# Reading a nanobody interface with a Fido domain protein

The starting design was a nanobody (VHH) that sat across a largely helical surface of its target, a Fido domain-containing protein, using all three CDR loops. The structures and binding effects here are model predictions, so experiments might show something different.

Target sequence: MIIRLTCEAVIAINESVTGPDHGLDSRDLLESAVGEPFQTWGGDDFHPTLVEKAAVLLRGIASNHPFRDGNKRTSWLSCVNFLALNESPLDRAKIDPILAGHMVLNVVKGEISYQDVAVWLAEHLQ

Starting nanobody: EVQLVESGGGLVQAGGSLRLFCAASGFTVRGKLMAWLRQAPGKRREWVATILGSSIILYADSVKDRFTISRDNAKNTVSLQMNSLKPEDTAIYFCARKRLRRLGRVAERGDYWGQGTQVTVSS

The two are predicted to dock like this:
């Protein structure tokens, strides 16, 4: 069973990267981003693997932009924490934060697919 | 039908350069996680370089600063420029399309591979 991050956990992550004067601009957009990894159609899971769910979560937070600031950093750290919560932590010592930022930007822009982000995440698990 | 065809291998003196090419058909390389790997005689296949998008590029420590991976979306190719070659670089070089295949909720590797191109570096 895959354990979900809560909206409150994502909010806490955003506070950690932006400080105490951050803002949540839309709870609905946050709920949509947090829920998307677990979306089903006709009883079938759209994103059945853990790394696909992590990639969708990352894209959703960054694209939906639910926070006033720090959406890209929050999307990355939410992805990191989601994988760790599910006993599949990333090997962060091998991941350059600048490259992670480029990946978030490129998936938001549609330059790379979330499926290819999922492949990249799988290659970087401990 | 997905195919990857490597070319550009050959015999070169130590200190020399080669450029390898990987022609892809059956999919577009744009935005895909593509990699080069190599296998020396009697050794395990080892990772050399990875490209995802235009700016997400990684190299094995043994080739860093000597090799450059690149992508040409118009020609649907991935290239590996190899400079300052050493005898230790002698291997069959493979191009790969890195992907996942589902097995229920578990992801497993379902990579596509080319047949490889031989690189031989003489001393």
């Amino acid at each position: 069973m895959i354990i979900r991050l809560t909206c409150e956990a994502v909010i806490a992550i955003n506070e950690s990267v932006t400080g105490p004067d951050h803002g949540l601009d839309s709870r609905d957009l946050l709920e949509s981003a947090v829920g998307e990894p677990f979306q089903t159609w006709g009883g079938d899971d759209f994103h059945p693997t853990l790394v696909e769910k992590a990639a969708v979560l990352l894209r959703g937070i960054a694209s939906n932009h639910p926070f006033r600031d720090g959406n890209k950093r929050t999307s990355w750290l939410s992805c990191v924490n989601f994988l760790a919560l599910n006993e599949s932590p990333l090997d962060r010592a091998k991941i350059d934060p600048i490259l992670a930022g480029h990946m978030v930007l490129n998936v938001v822009k549609g330059e790379i697919s979330y499926q290819d982000v999922a492949v990249w995440l799988a290659e970087h698990l401990q | 039908e997905v195919q990857l065809v490597e070319s550009g291998g050959g015999l070169v003196q130590a200190g020399g350069s080669l450029r390898l090419f990987c022609a892809a058909s059956g999919f577009t390389v744009r935005g895909k996680l593509m990699a080069w790997l190599r296998q020396a005689p009697g050794k395990r296949r080892e990772w050399v370089a990875t490209i995802l998008g235009s700016s997400i590029i990684l190299y094995a420590d043994s080739v860093k600063d000597r090799f450059t991976i690149s992508r040409d979306n118009a020609k649907n190719t991935v290239s590996l420029q190899m400079n300052s070659l050493k005898p230790e670089d002698t291997a069959i070089y493979f191009c790969a399309r890195k992907r996942l295949r589902r097995l229920g909720r578990v992801a497993e590797r379902g990579d596509y591979w080319g047949q490889g191109t031989q690189v031989t570096v003489s001393s």

Numbering is sequential along each chain and follows no antibody scheme. In CDR1, Leu33 rested on target Val119 and Trp120. In CDR2, Leu52, Ile56 and Leu58 covered a mostly hydrophobic patch. CDR3 set Leu100 against target Ala118, Val119 and Ala122, while its Arg97, Lys98, Arg102 and Arg105 formed salt bridges with target Asp116, Glu123, Glu52 and Asp45, respectively. Each step was compared with the reference, the best design up to that point.

## Step 1: L58I

L58I made predicted binding about the same. Both side chains lay against target Leu99, suggesting that this hydrophobic contact tolerated either branching pattern. The reference kept Leu58.

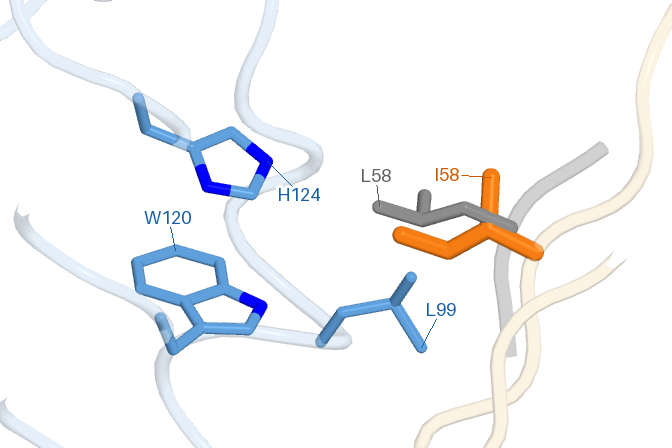
L58I near target Leu99, Trp120 and His124, with the old side chain gray, the new one orange and target residues blue. Only one of the repeated predictions is pictured each time, with dashes for its possible hydrogen bonds; the description keeps to bonds found in a majority of the models.

## Step 2: L33E

For L33E, the computed verdict was strongly unfavorable. Leucine had covered target Val119 and Trp120, with its backbone hydrogen-bonded to Asp116, whereas the variant could not be placed reliably. A carboxylate was probably costly to bury on that nonpolar surface.

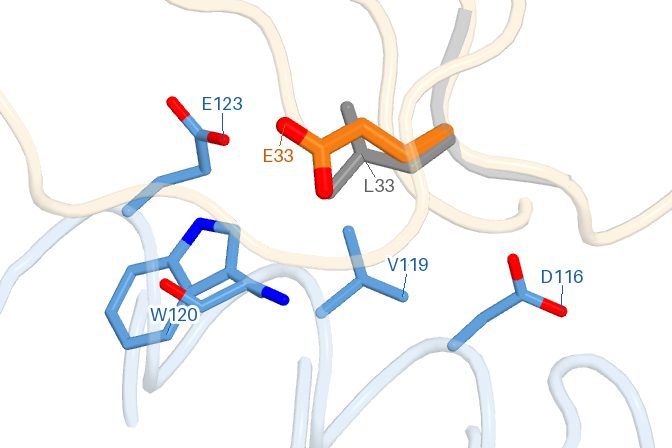
L33E laid onto the reference pose, beside target Asp116, Val119 and Trp120.

## Step 3: K32R

With K32R swapped in, the nanobody ended up a weaker predicted binder. Lys32 had only grazed target Asp116, yet arginine left the pose uncertain. Since the charge was preserved, the bulkier guanidinium group may have been the problem.

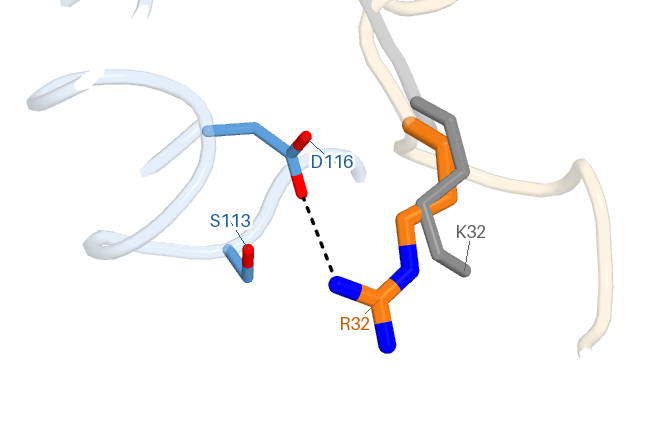
K32R beside target Ser113 and Asp116.

## Step 4: G31M

Per the model, G31M probably lowered affinity a great deal. Gly31 had skimmed target Glu111, Ile112 and Asp116, and no dependable arrangement emerged with methionine. There may have been no room for a side chain, or the loop may have needed glycine's backbone freedom.

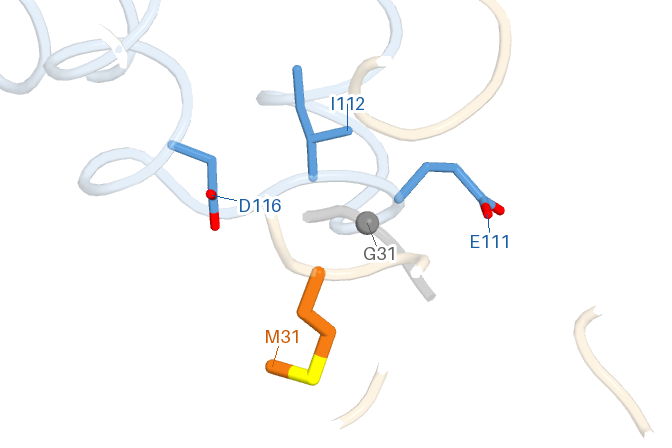
G31M overlaid on the reference pose, near target Glu111, Ile112 and Asp116.

## Step 5: R105Q

R105Q made predicted binding much weaker. Arg105 had paired with Asp45 in a target loop, and the variant had no convincing placement. Glutamine can hydrogen-bond but carries no charge, which suggested that the salt bridge mattered.

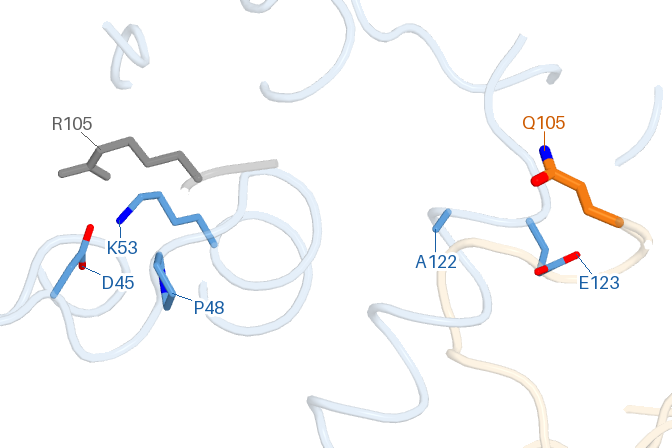
R105Q laid onto the reference pose, with target Asp45, Pro48 and Lys53.

## Step 6: R99T

The modelled verdict on R99T was favorable, and it entered the reference. Both residues only brushed target Val119, while target Asp116 lost its hydrogen bond to the binder's Leu33 backbone and its salt bridge to binder Arg97. These contacts did not explain the gain.

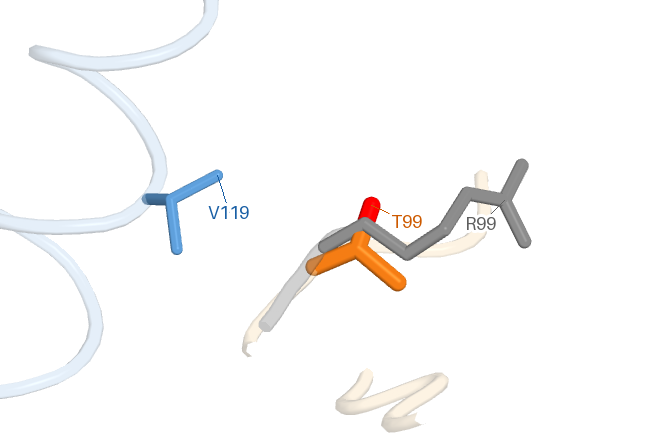
R99T next to target Val119.

## Step 7: R109V

Swapping in R109V gave a stronger predicted binder, and it was carried forward. Arginine had formed a salt bridge with target Glu123; valine instead nestled against Val119, Ala122 and Glu123. Binder Leu100 traded target Ala122 for Val51 and Glu52, and binder Arg105 reached target Met1. Compact nonpolar packing apparently suited this helix better than the ion pair.

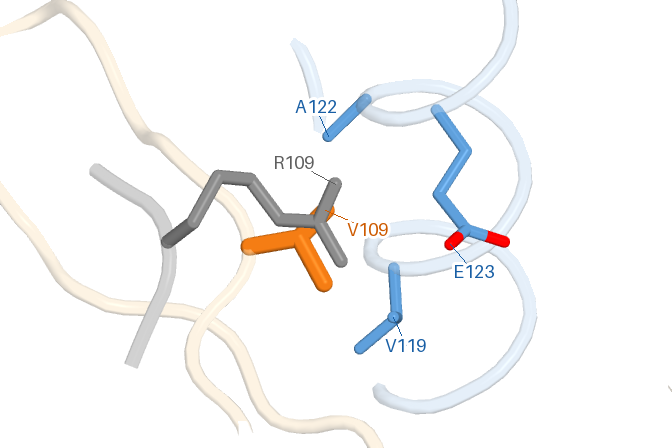
R109V against target Val119, Ala122 and Glu123.

## Step 8: L100W

According to the model, L100W probably cut affinity sharply. Leucine had fitted among target Val51, Glu52, Ala118 and Val119, and the tryptophan variant found no clear seat. An indole ring was likely too large for that space between helices.

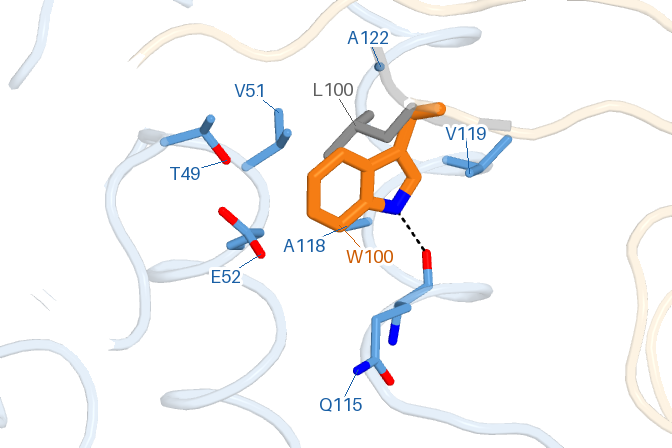
L100W among target Val51, Glu52, Ala118 and Val119.

## Step 9: K32Y

K32Y made computed binding far weaker, with no trustworthy pose. Lysine's glancing contact with target Asp116 hardly accounted for this, though the arginine and tyrosine results together hinted at little tolerance for broader side chains.

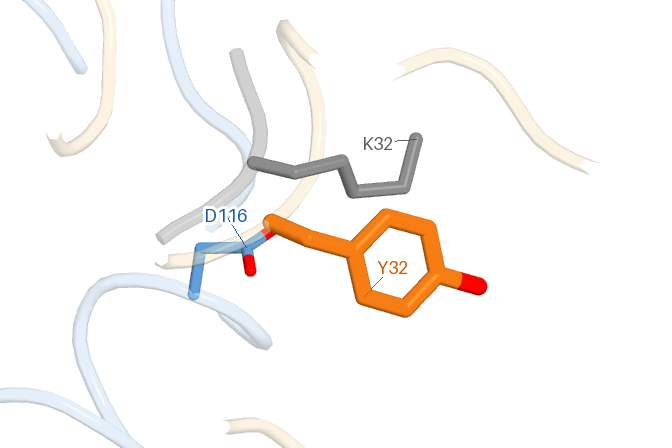
K32Y superimposed on the reference pose, near target Asp116.

## Step 10: S55T

For S55T, the predicted verdict was neutral. Threonine preserved the hydrogen bond to target Asn106, as might be expected of another small hydroxyl residue. Its added contact with target His102 brought no clear benefit, so Ser55 stayed.

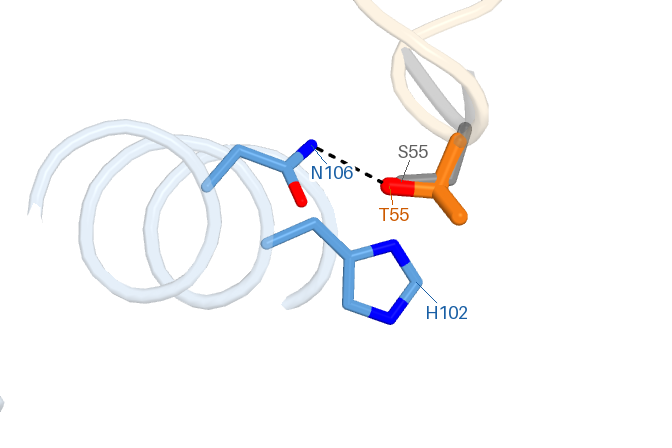
S55T beside target His102 and Asn106.

## Step 11: L52I/R102G

With L52I/R102G, the nanobody ended up a much weaker predicted binder, and its placement was unresolved. Leu52 had leaned on target Ile112 and Trp120, while Arg102 had lain along target Pro48 and Thr49 and paired with Glu52. Altered branching, the missing arginine side chain or a looser CDR3 could each have contributed; this step could not separate them.

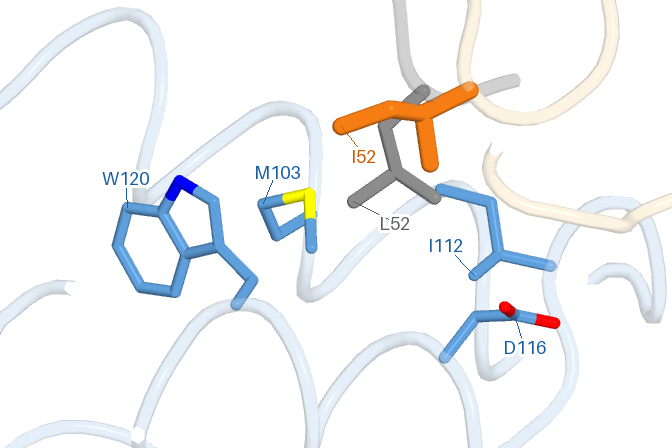
L52I among target Met103, Ile112, Asp116 and Trp120.

## Step 12: V109D

Per the model, V109D probably reduced affinity greatly. Valine's packing on target Val119, Ala122 and Glu123 gave way to no lasting contact, plausibly because Glu123 repelled the aspartate. Elsewhere, binder Leu100 lost target Val51 and Glu52, and binder Ser55 lost its hydrogen bond to target Asn106.

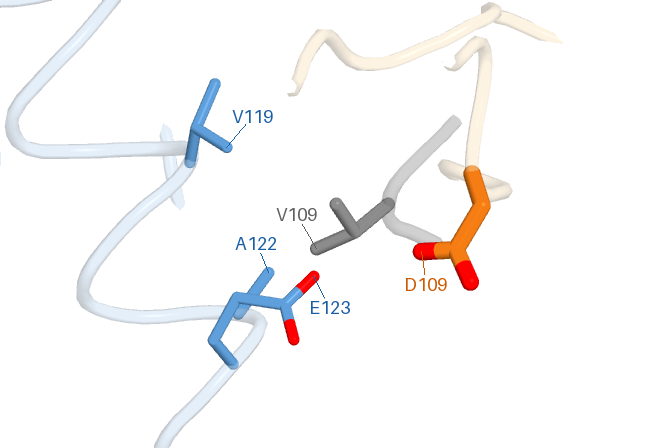
V109D near target Val119, Ala122 and Glu123.

## Step 13: V109L

V109L made predicted binding weaker. Leucine still met target Ala122 and Glu123 but missed Val119, and the contacts that binder Leu100 and Arg105 had gained with valine disappeared. Hydrophobicity alone seemed insufficient, with valine's shorter shape perhaps seating the loop better.

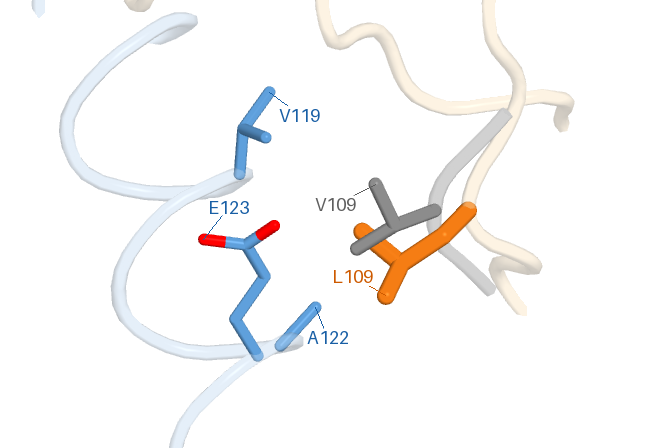
V109L alongside target Val119, Ala122 and Glu123.

## Step 14: R97Y/R102Q

The computed verdict on R97Y/R102Q was favorable, and both replacements entered the reference. Neither Arg97, by this stage, nor Tyr97 touched the target consistently. Gln102 stayed on target Pro48 and Thr49 but lacked the salt bridge to Glu52.

Binder Leu52 gained contact with target Met103 and Asp116. Meanwhile, binder Ser54 lost a hydrogen bond to target Glu111, and binder Arg105 and Val109 lost target Met1 and Val119, respectively. This step alone could credit neither replacement.

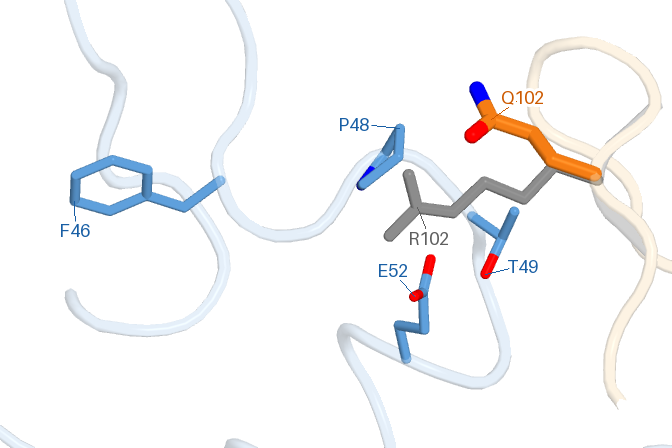
R102Q with target Phe46, Pro48, Thr49 and Glu52.

## Step 15: S55I/I56L

Swapping in S55I/I56L left a far weaker predicted binder with no well-defined pose. Ser55 had hydrogen-bonded to target Asn106, and Ile56 had pressed against target His102 and Met103. Losing the hydroxyl that threonine had preserved was a plausible cause, but so was reshaping position 56.

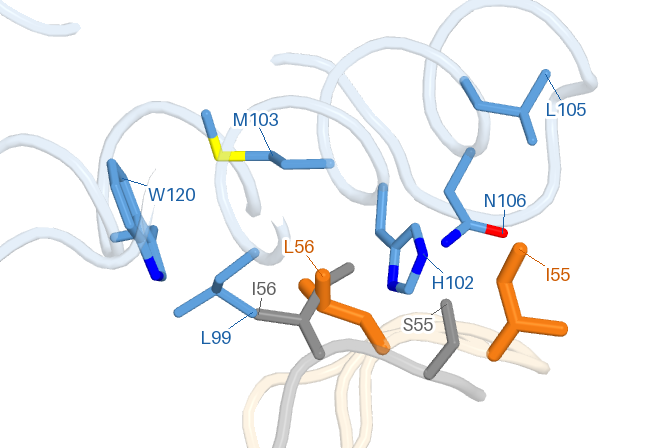
S55I/I56L near target His102, Met103 and Asn106.

## Step 16: Q102R

By the model's account, Q102R probably boosted affinity, and it was kept. Arginine retained the packing on target Pro48 and Thr49 and restored the salt bridge to Glu52, the likely source of the gain. This implied that R97Y had driven the improvement in step 14, although no direct contact explained how.

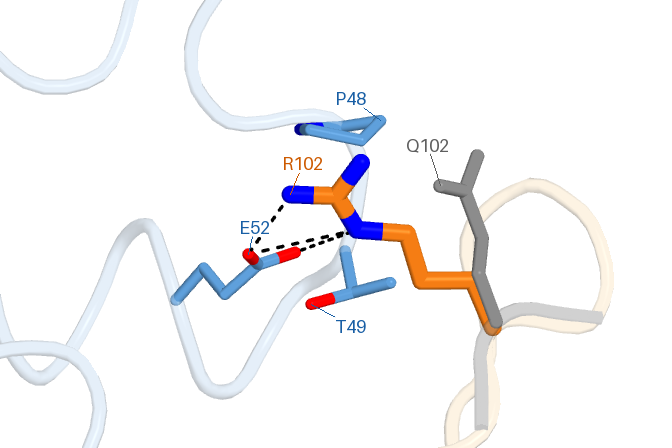
Q102R beside target Pro48, Thr49 and Glu52.

## Step 17: I56V

I56V made no real difference to predicted binding. Valine reached target His102 and Met103 as isoleucine had, so the extra carbon appeared dispensable. The reference kept Ile56.

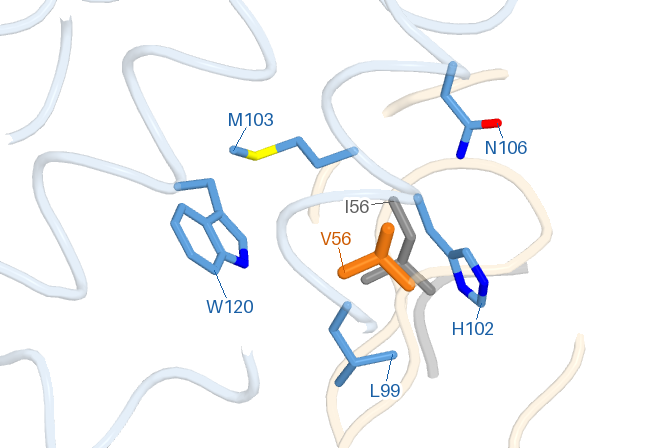
I56V with target Leu99, His102 and Met103.

## Step 18: L33D

For L33D, the modelled verdict was unfavorable, and Leu33 stayed. Leucine's packing on target Val119 and Trp120 gave way to a different pose, in which aspartate hydrogen-bonded to Trp120 and His124 and rested against His124. Those polar contacts apparently did not repay the lost hydrophobic cover.

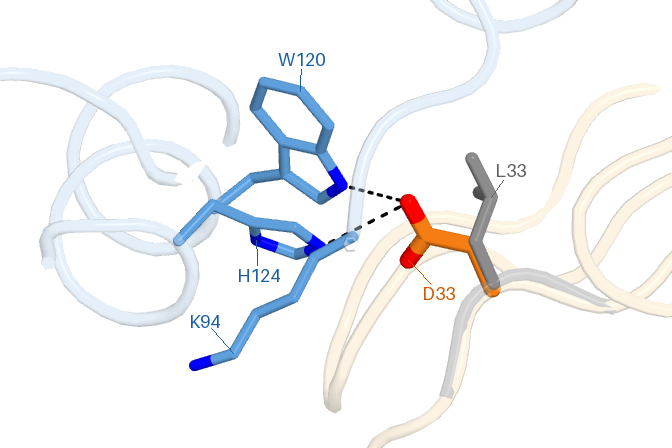
L33D with the old binder laid onto the new pose, near target Lys94, Trp120 and His124.

## What this target wants from a binder

The best design was R97Y/R99T/R109V, reached in step 16. It was predicted to bind far better than the start, with a confidently modelled interface.

Final nanobody: EVQLVESGGGLVQAGGSLRLFCAASGFTVRGKLMAWLRQAPGKRREWVATILGSSIILYADSVKDRFTISRDNAKNTVSLQMNSLKPEDTAIYFCAYKTLRRLGRVAEVGDYWGQGTQVTVSS

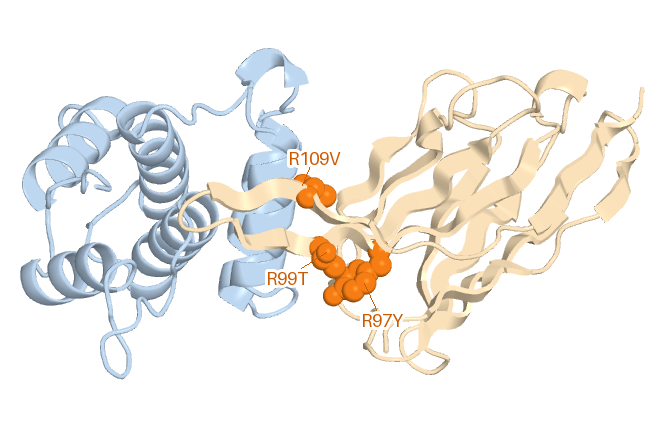
The final complex, with the target pale blue, the binder pale orange and the side chains that differ from the start as orange spheres.

The predictions favored aliphatic side chains over the target's helices. Binder Leu33 and Leu52 covered the region around target Trp120, while binder Ile56 and Leu58 covered target Leu99, His102 and Met103 and tolerated valine and isoleucine, respectively. Size seemed to matter in CDR3, where leucine beat tryptophan at position 100 and valine did best at 109.

Around that core, the predictions favored arginine at binder positions 102 and 105, facing target Glu52 and Asp45. Binder Lys98 paired with target Glu123 but was never varied. Tyr97 and Thr99 were preferred over arginine despite little direct contact, and either serine or threonine served at position 55.

The predictions argued against acidic residues at binder positions 33 and 109, extra bulk at 31, 32, 100 and 109, and removing the positive charge at 102 or 105.